# Fitting a nanobody to the helices of a bacterial toxin

A surface that mixes carboxylates with hydrophobic side chains poses a double problem: a binder must cover the nonpolar patches while compensating any charge it takes out of water. The target here, a bacterial toxin, presented such a surface on its helices and adjoining strands.

Target sequence: MLKILTSPEAENDLDEIWWYIAQDNPDSADKLLDEIEETSRKLARFINMGRSRDELHPGLKSFPVGMYLIFYMPICGGIEIVRVLHGMMDIDSFF

Starting nanobody: QVQLQESGGGLVQPGGSLRLSCAASGFTFSNYSMYWVRQAPEKGLEWVSTISADGSNTYYKDSVKGRFTVSRDNAKNTLYLQMNSLKPEDAAQYYCARPKSSFTRRLDSLYRGQGTQVTVSS

Predicted starting complex, target first:
Amino acid sequence: MLKILTSPEAENDLDEIWWYIAQDNPDSADKLLDEIEETSRKLARFINMGRSRDELHPGLKSFPVGMYLIFYMPICGGIEIVRVLHGMMDIDSFF
Amino acid sequence: QVQLQESGGGLVQPGGSLRLSCAASGFTFSNYSMYWVRQAPEKGLEWVSTISADGSNTYYKDSVKGRFTVSRDNAKNTLYLQMNSLKPEDAAQYYCARPKSSFTRRLDSLYRGQGTQVTVSS
């Protein structure tokens, strides 16, 4: 099975996203995390699906899920999720 | 295997305080965000609070914000919940919890302990 590792920062991102949405709609928060997981599994299989973000960090890629971007890097046997950030954020400040 | 043991519950009057503790073992405690959930009689589980692995980020259900404080001591593998200004609606079985994966916060996908009872009576 392909590896999907989650950085400590991405773990915090997922907590923040979940709590923000779940205040109004826990089911919607759960569905978004499901979509992020499903997308991450696809990215582990098809690493080049994402947009190259070498301007932020060499080897970094991004892929959208809803209003959020999954930032990830290839690793041996899969990917690492580096950050999960809202697309309206100042992305450069997180790298 | 993941083991979580809650303690510190009891009977308190409205406006009172309690401090809950949770002893963790069977995993590297400092690598995981930790959660408090609770269940009132004849109600479902609900999320109360979350603290990040290094303790730098905390989140609270709106109804407890400002009254409850989550904290952790990674050297002791212990999670805490300080509960102040307790109200009757806070009465519940309280559980220390950890989601089973990075991508779920579903209440049916948790490691949790046996819980500790908090009773608030006037």

The nanobody's framework and first two binding loops, CDR1 and CDR2, met the toxin around Asp15 and Trp19, while CDR3 reached across to the helix bearing Asp30, Asp34 and Glu37. All structures and binding outcomes were computed rather than measured. Each variant was compared with its parent, the best design up to that point.

## Y59P and R106E

Binder Tyr59 lay against target Asp15, Glu16 and Trp19, and binder Arg106 formed salt bridges with Asp30 and Asp34. In the prediction, the Y59P/R106E variant looked like a far worse binder than the parent. Pro59 retained only Trp19, and Glu106 sat beside the like charge of Asp30, suggesting both lost packing and repulsion.

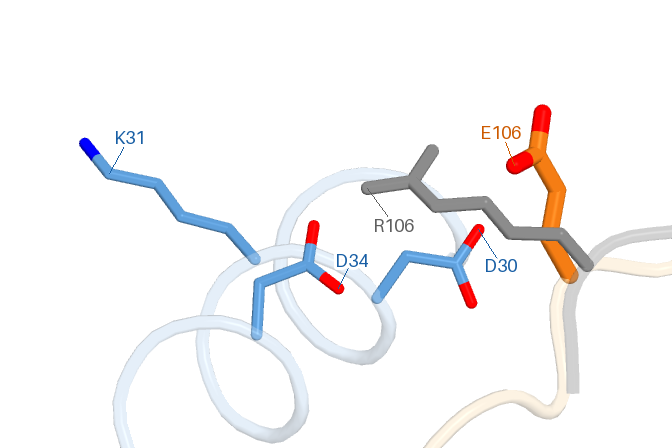
R106E near target Asp30, Lys31 and Asp34, with the old side chain gray, the new one orange and target residues blue. Throughout, dashed lines are the polar contacts of just the one model drawn; the description keeps to bonds found in a majority of the models.

## F103R and T104L

Binder Phe103 nestled among target Ile4, Leu14, Ile36 and Glu37, while its neighbor Thr104 grazed Leu33. With F103R and T104L, predicted binding diminished sharply. No reliable pose emerged. Placing a charge in a largely nonpolar pocket was plausibly costly, although Leu104 may have contributed.

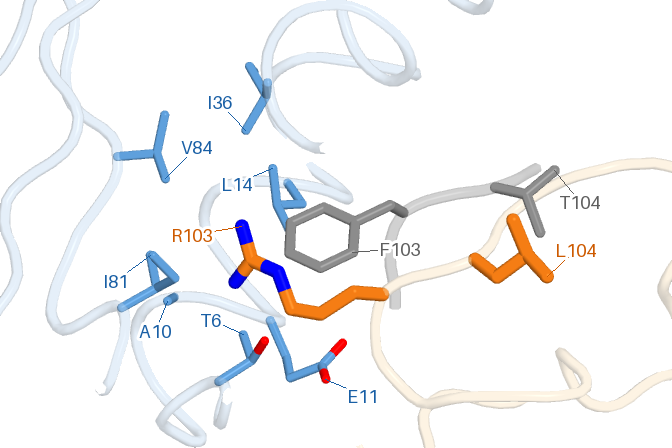
F103R and T104L, overlaid on the parent's pose, with target Leu14, Ile36 and Ile81.

## S102Y and T104S

Binder Ser102 touched target Thr6 and hydrogen-bonded to Glu11; Thr104 barely reached the toxin. The complex bearing S102Y and T104S was predicted to be much looser than the parent's. Its geometry was uncertain, so crowding by the tyrosine ring remained a conjecture.

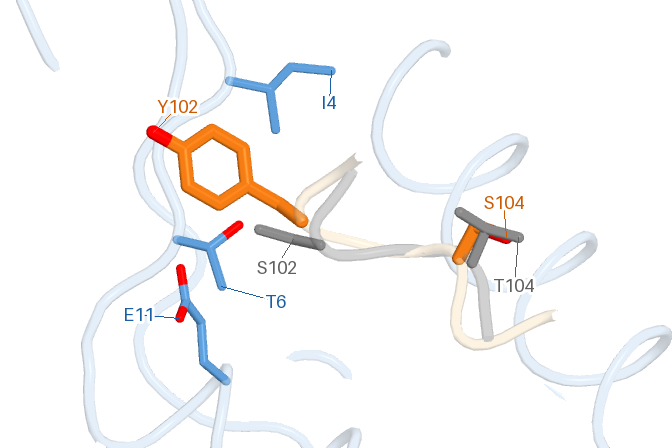
S102Y and T104S with target Ile4, Thr6 and Glu11.

## S33R and S102Y

Binder Ser33 and Ser102 hydrogen-bonded to target Asp15 and Glu11, respectively. As modelled, the S33R/S102Y variant looked like a much poorer binder. It could not be placed with confidence, perhaps because two large side chains had replaced small ones close to the helix.

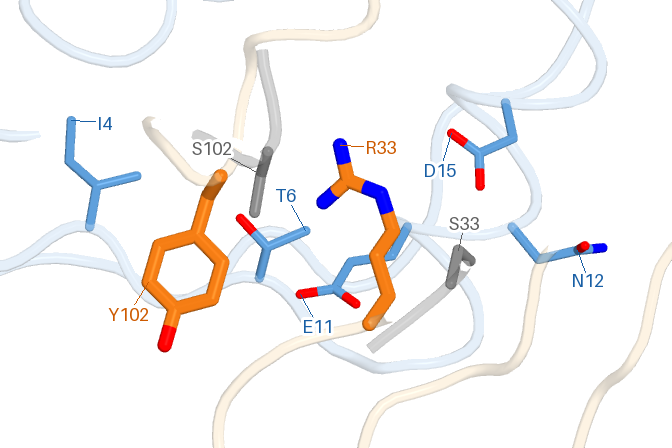
S33R and S102Y with target Thr6, Glu11 and Asp15.

## Y59K and R105M

Binder Arg105 paired with target Asp15 and rested on Trp18, near the patch covered by binder Tyr59. Y59K with R105M greatly diminished computed binding. No dependable structure resulted, but methionine could not have kept the salt bridge, and lysine lacked tyrosine's flat packing face.

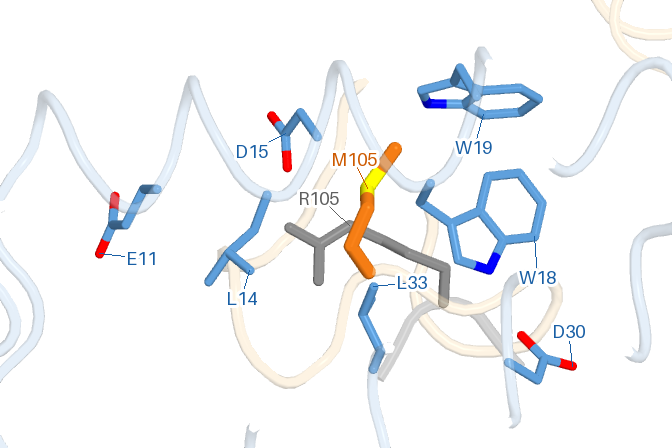
R105M with target Leu14, Asp15 and Trp18.

## Y35F and Y59D

Both binder tyrosines met target Asp15, Tyr35 by a hydrogen bond and Tyr59 by packing. The complex carrying Y35F and Y59D was expected to be far looser. Phe35, lacking the hydroxyl, made no persistent contact, and Asp59 touched only target Trp19. The pair probably suffered from removing a donor while adding negative charge to an acidic neighborhood.

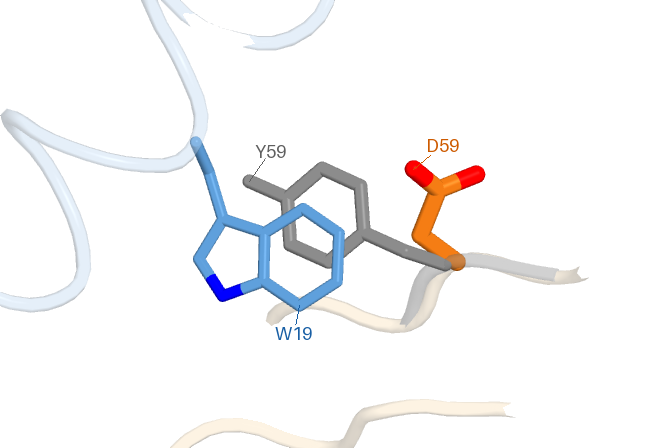
Y59D beside target Trp19, with the parent overlaid on the new pose.

## S52N and S102L

Binder Ser52 brushed target Asn12, and binder Ser102 sat against Thr6 and Glu11. The S52N/S102L variant looked, by prediction, much weaker than the parent. It had no well-defined pose to show whether either larger side chain was hard to accommodate.

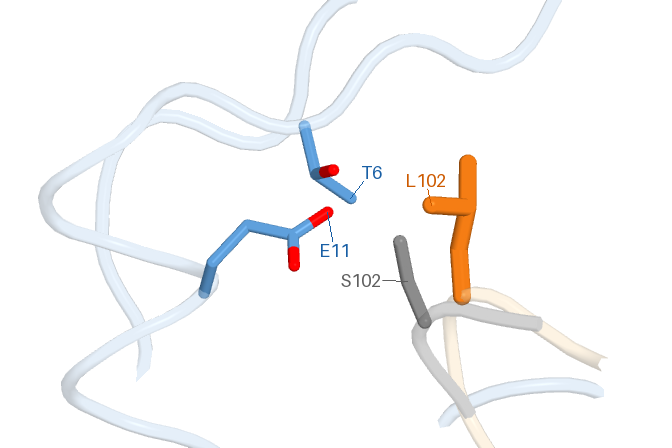
S102L with target Thr6 and Glu11.

## N57Y and S102V

Binder Asn57 scarcely reached target Asn12, while binder Ser102 offered its hydroxyl to Glu11. With N57Y and S102V, predicted binding was enhanced, and this variant became the parent.

Tyr57 now lay against Asn12, and Val102 against Thr6 and Glu11. Binder Ser33 switched its hydrogen bond from target Asp15 to Glu11, which thus kept a partner. Added packing at either changed position may have supplied the gain.

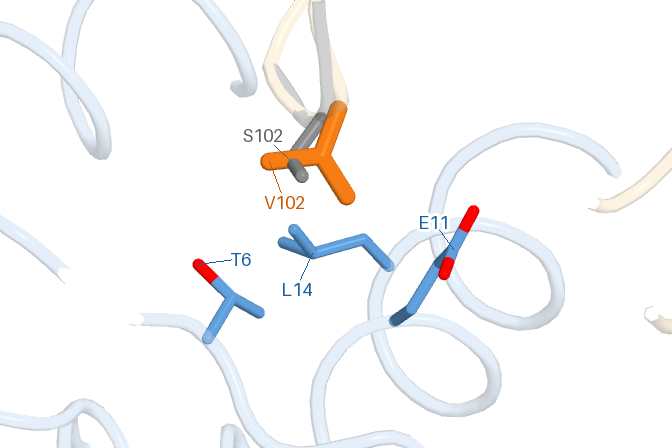
S102V with target Thr6, Glu11 and Leu14.

## Y57P and F103W

Binder Tyr57 covered target Asn12, and Phe103 filled its pocket, now including target Ile81. The complex bearing Y57P and F103W was computed to be far looser. Pro57 still met Asn12, but binder Tyr59 lost its hydrogen bond to that residue's backbone. Trp103 gave up target Ile4 and Ile81 and reached Ser40, suggesting that the larger ring seated differently.

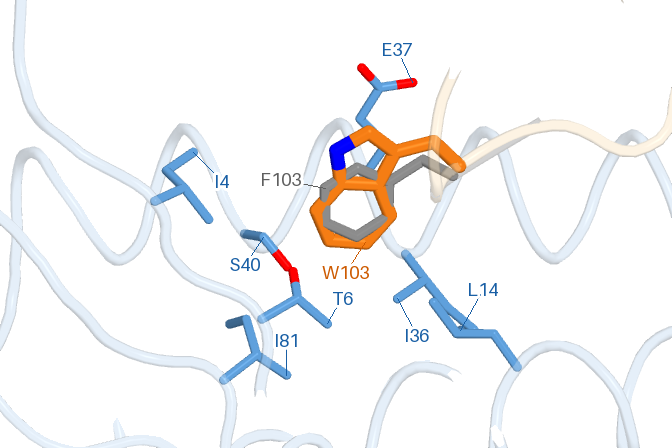
F103W among target Ile4, Leu14, Ile36, Ser40 and Ile81.

## T50S and R106N

Binder Thr50 touched and hydrogen-bonded to target Trp19; binder Arg106 lay on Asp30 and paired with Asp34. The T50S/R106N variant looked like a worse binder in the model. Ser50 preserved both interactions, whereas Asn106 merely grazed Asp30, making the lost salt bridge the likelier cause.

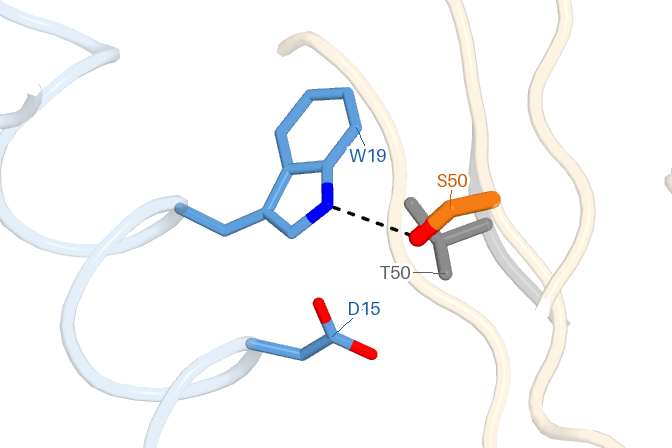
T50S with target Asp15 and Trp19.

## N31R and Y32H

Neither Asn31 nor Tyr32 of CDR1 had a steady hold on the toxin. N31R with Y32H enhanced predicted binding, and both changes were carried forward.

Arg31 reached target Pro8, and His32 lightly touched Glu11. Binder Ser33 now bonded to target Glu11 through the backbone and regained Asp15. Arginine formed no salt bridge, so the benefit may have come from packing and a better-seated loop.

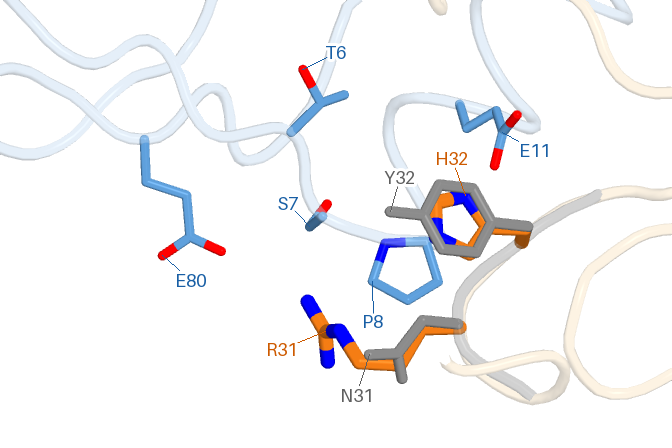
N31R and Y32H near target Pro8 and Glu11, with the parent overlaid on the new pose.

## S52N and T104S

Binder Ser52 by now rested on target Asn12, while binder Thr104 still skimmed Leu33. The complex with S52N and T104S was predicted to be looser than the parent's. The contacts were unchanged and did not explain the loss.

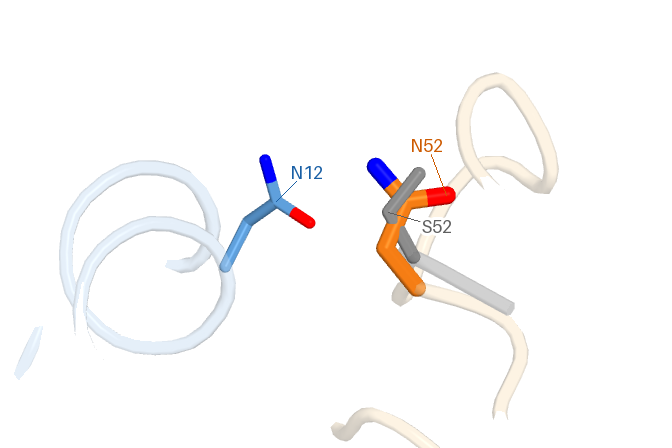
S52N beside target Asn12.

## P99L and S101N

In CDR3, Pro99 made no lasting contact and Ser101 just reached target Glu37. The P99L/S101N variant looked like a better binder by computation and became the parent.

Asn101 hydrogen-bonded to Glu37, and Leu99 brushed target Glu11. Binder Arg105 added a hydrogen bond to the Glu11 backbone and contact with target Leu14. The amide's longer reach, a loop readjusted without proline, or both could have been responsible.

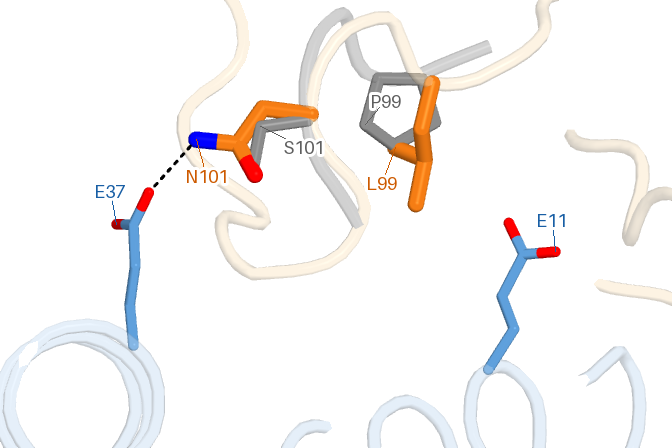
P99L and S101N with target Glu11 and Glu37.

## S33R and F103W

Binder Ser33 linked target Glu11 and Asp15, and binder Phe103 occupied the nonpolar pocket. With S33R and F103W, modelled binding fell steeply. Arg33 formed salt bridges with both acids, yet Trp103 lost target Ile4, and binder Arg31 and Thr50 lost packing contacts. The new charge pairs apparently could not offset a poorer fit.

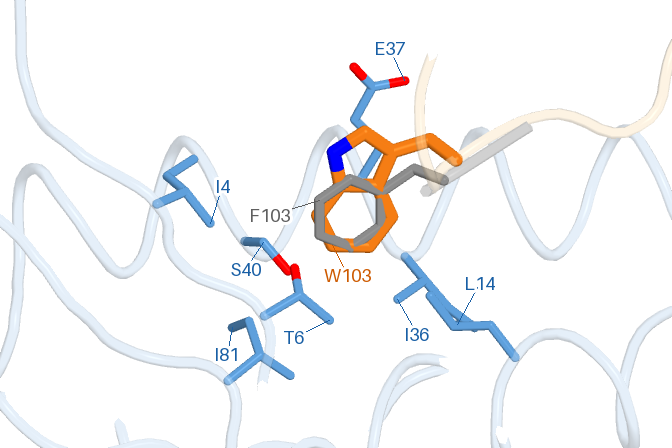
F103W among target Ile4, Leu14, Ile36 and Glu37.

## R105D and R106K

Binder Arg105 engaged target Glu11, Leu14, Asp15, Trp18 and Leu33, while its neighbor Arg106 paired with Asp34. The complex bearing R105D and R106K was expected to be much looser. No trustworthy pose was found. Lysine conserved the charge, so suspicion fell mainly on repulsion between Asp105 and target Asp15.

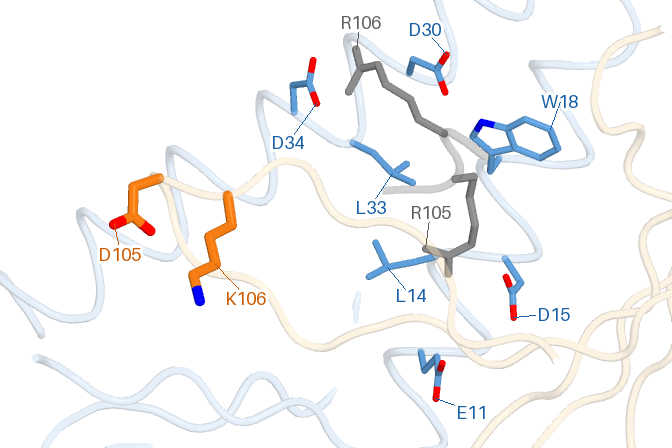
R105D and R106K, overlaid on the parent's pose, with target Asp15, Trp18, Asp30 and Asp34.

## R31K and Y59L

Binder Arg31 touched target Pro8, and binder Tyr59 hydrogen-bonded to Asn12 while lying along the helix. The R31K/Y59L variant looked weaker in the prediction. Lys31 made no stable contact; Leu59 kept target Asp15, Glu16 and Trp19 but lost Asn12. Binder Ser33 also lost its hydrogen bonds, and new polar contacts elsewhere seemingly did not compensate.

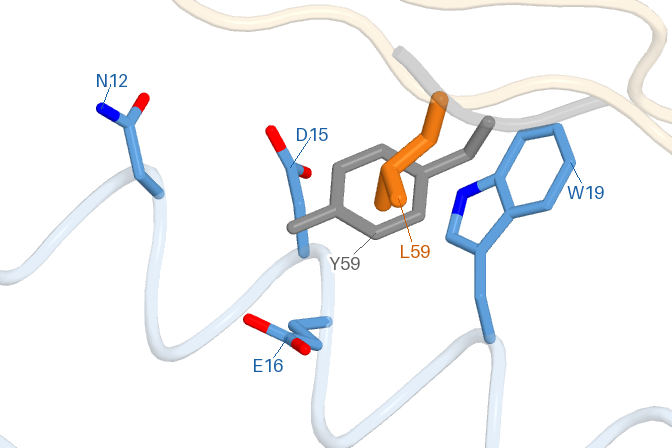
Y59L with target Asn12, Asp15, Glu16 and Trp19.

## H32N and T104F

Binder His32 and Thr104 only grazed target Glu11 and Leu33, respectively. H32N with T104F strongly diminished predicted binding. Phe104 reached target Glu37 and binder Asp62 met target Gln23, but in CDR1, Asn32 made no steady contact, Arg31 left Pro8 and Ser33 left Glu11. The nanobody may have tilted at that loop's expense.

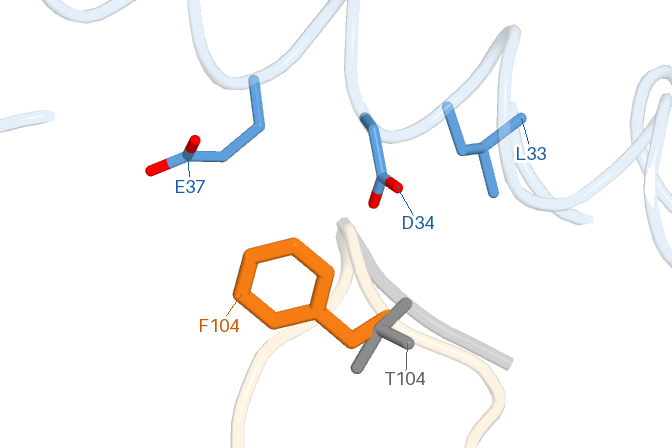
T104F with target Leu33, Asp34 and Glu37.

## The resulting design and the site's preferences

The best design carried N31R, Y32H, N57Y, P99L, S101N and S102V, and was predicted to bind far better than the starting nanobody, with a confidently modelled interface.

Final sequence: QVQLQESGGGLVQPGGSLRLSCAASGFTFSRHSMYWVRQAPEKGLEWVSTISADGSYTYYKDSVKGRFTVSRDNAKNTLYLQMNSLKPEDAAQYYCARLKNVFTRRLDSLYRGQGTQVTVSS

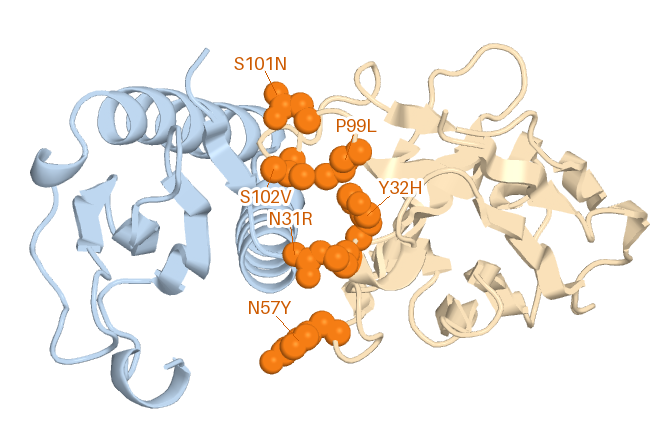
The final complex, with the target pale blue, the binder pale orange and the changed side chains as orange spheres.

The predictions favored a binder that supplied the toxin's acids with donors and positive charges: Ser33, Tyr35 and Arg105 around target Asp15, Arg106 at Asp34, and Asn101 at Glu37. For packing, they favored binder Phe103 in the nonpolar pocket, compact Val102 against Thr6, Arg31 on Pro8, and Tyr57 and Tyr59 beside Asn12. Binder Trp47, never varied, covered target Trp18 and Trp19.

They disfavored variants with acids at binder positions 59, 105 or 106, arginine at 33, arginine or tryptophan at 103, or leucine or tyrosine at 102. Every variant replacing Ser52, Tyr59 or Thr104 also fared worse. Because changes came in pairs, these single-position preferences remained inferences. Together they suggested keeping the central arginines and phenylalanine, and adding contacts around them only where the existing fit survived.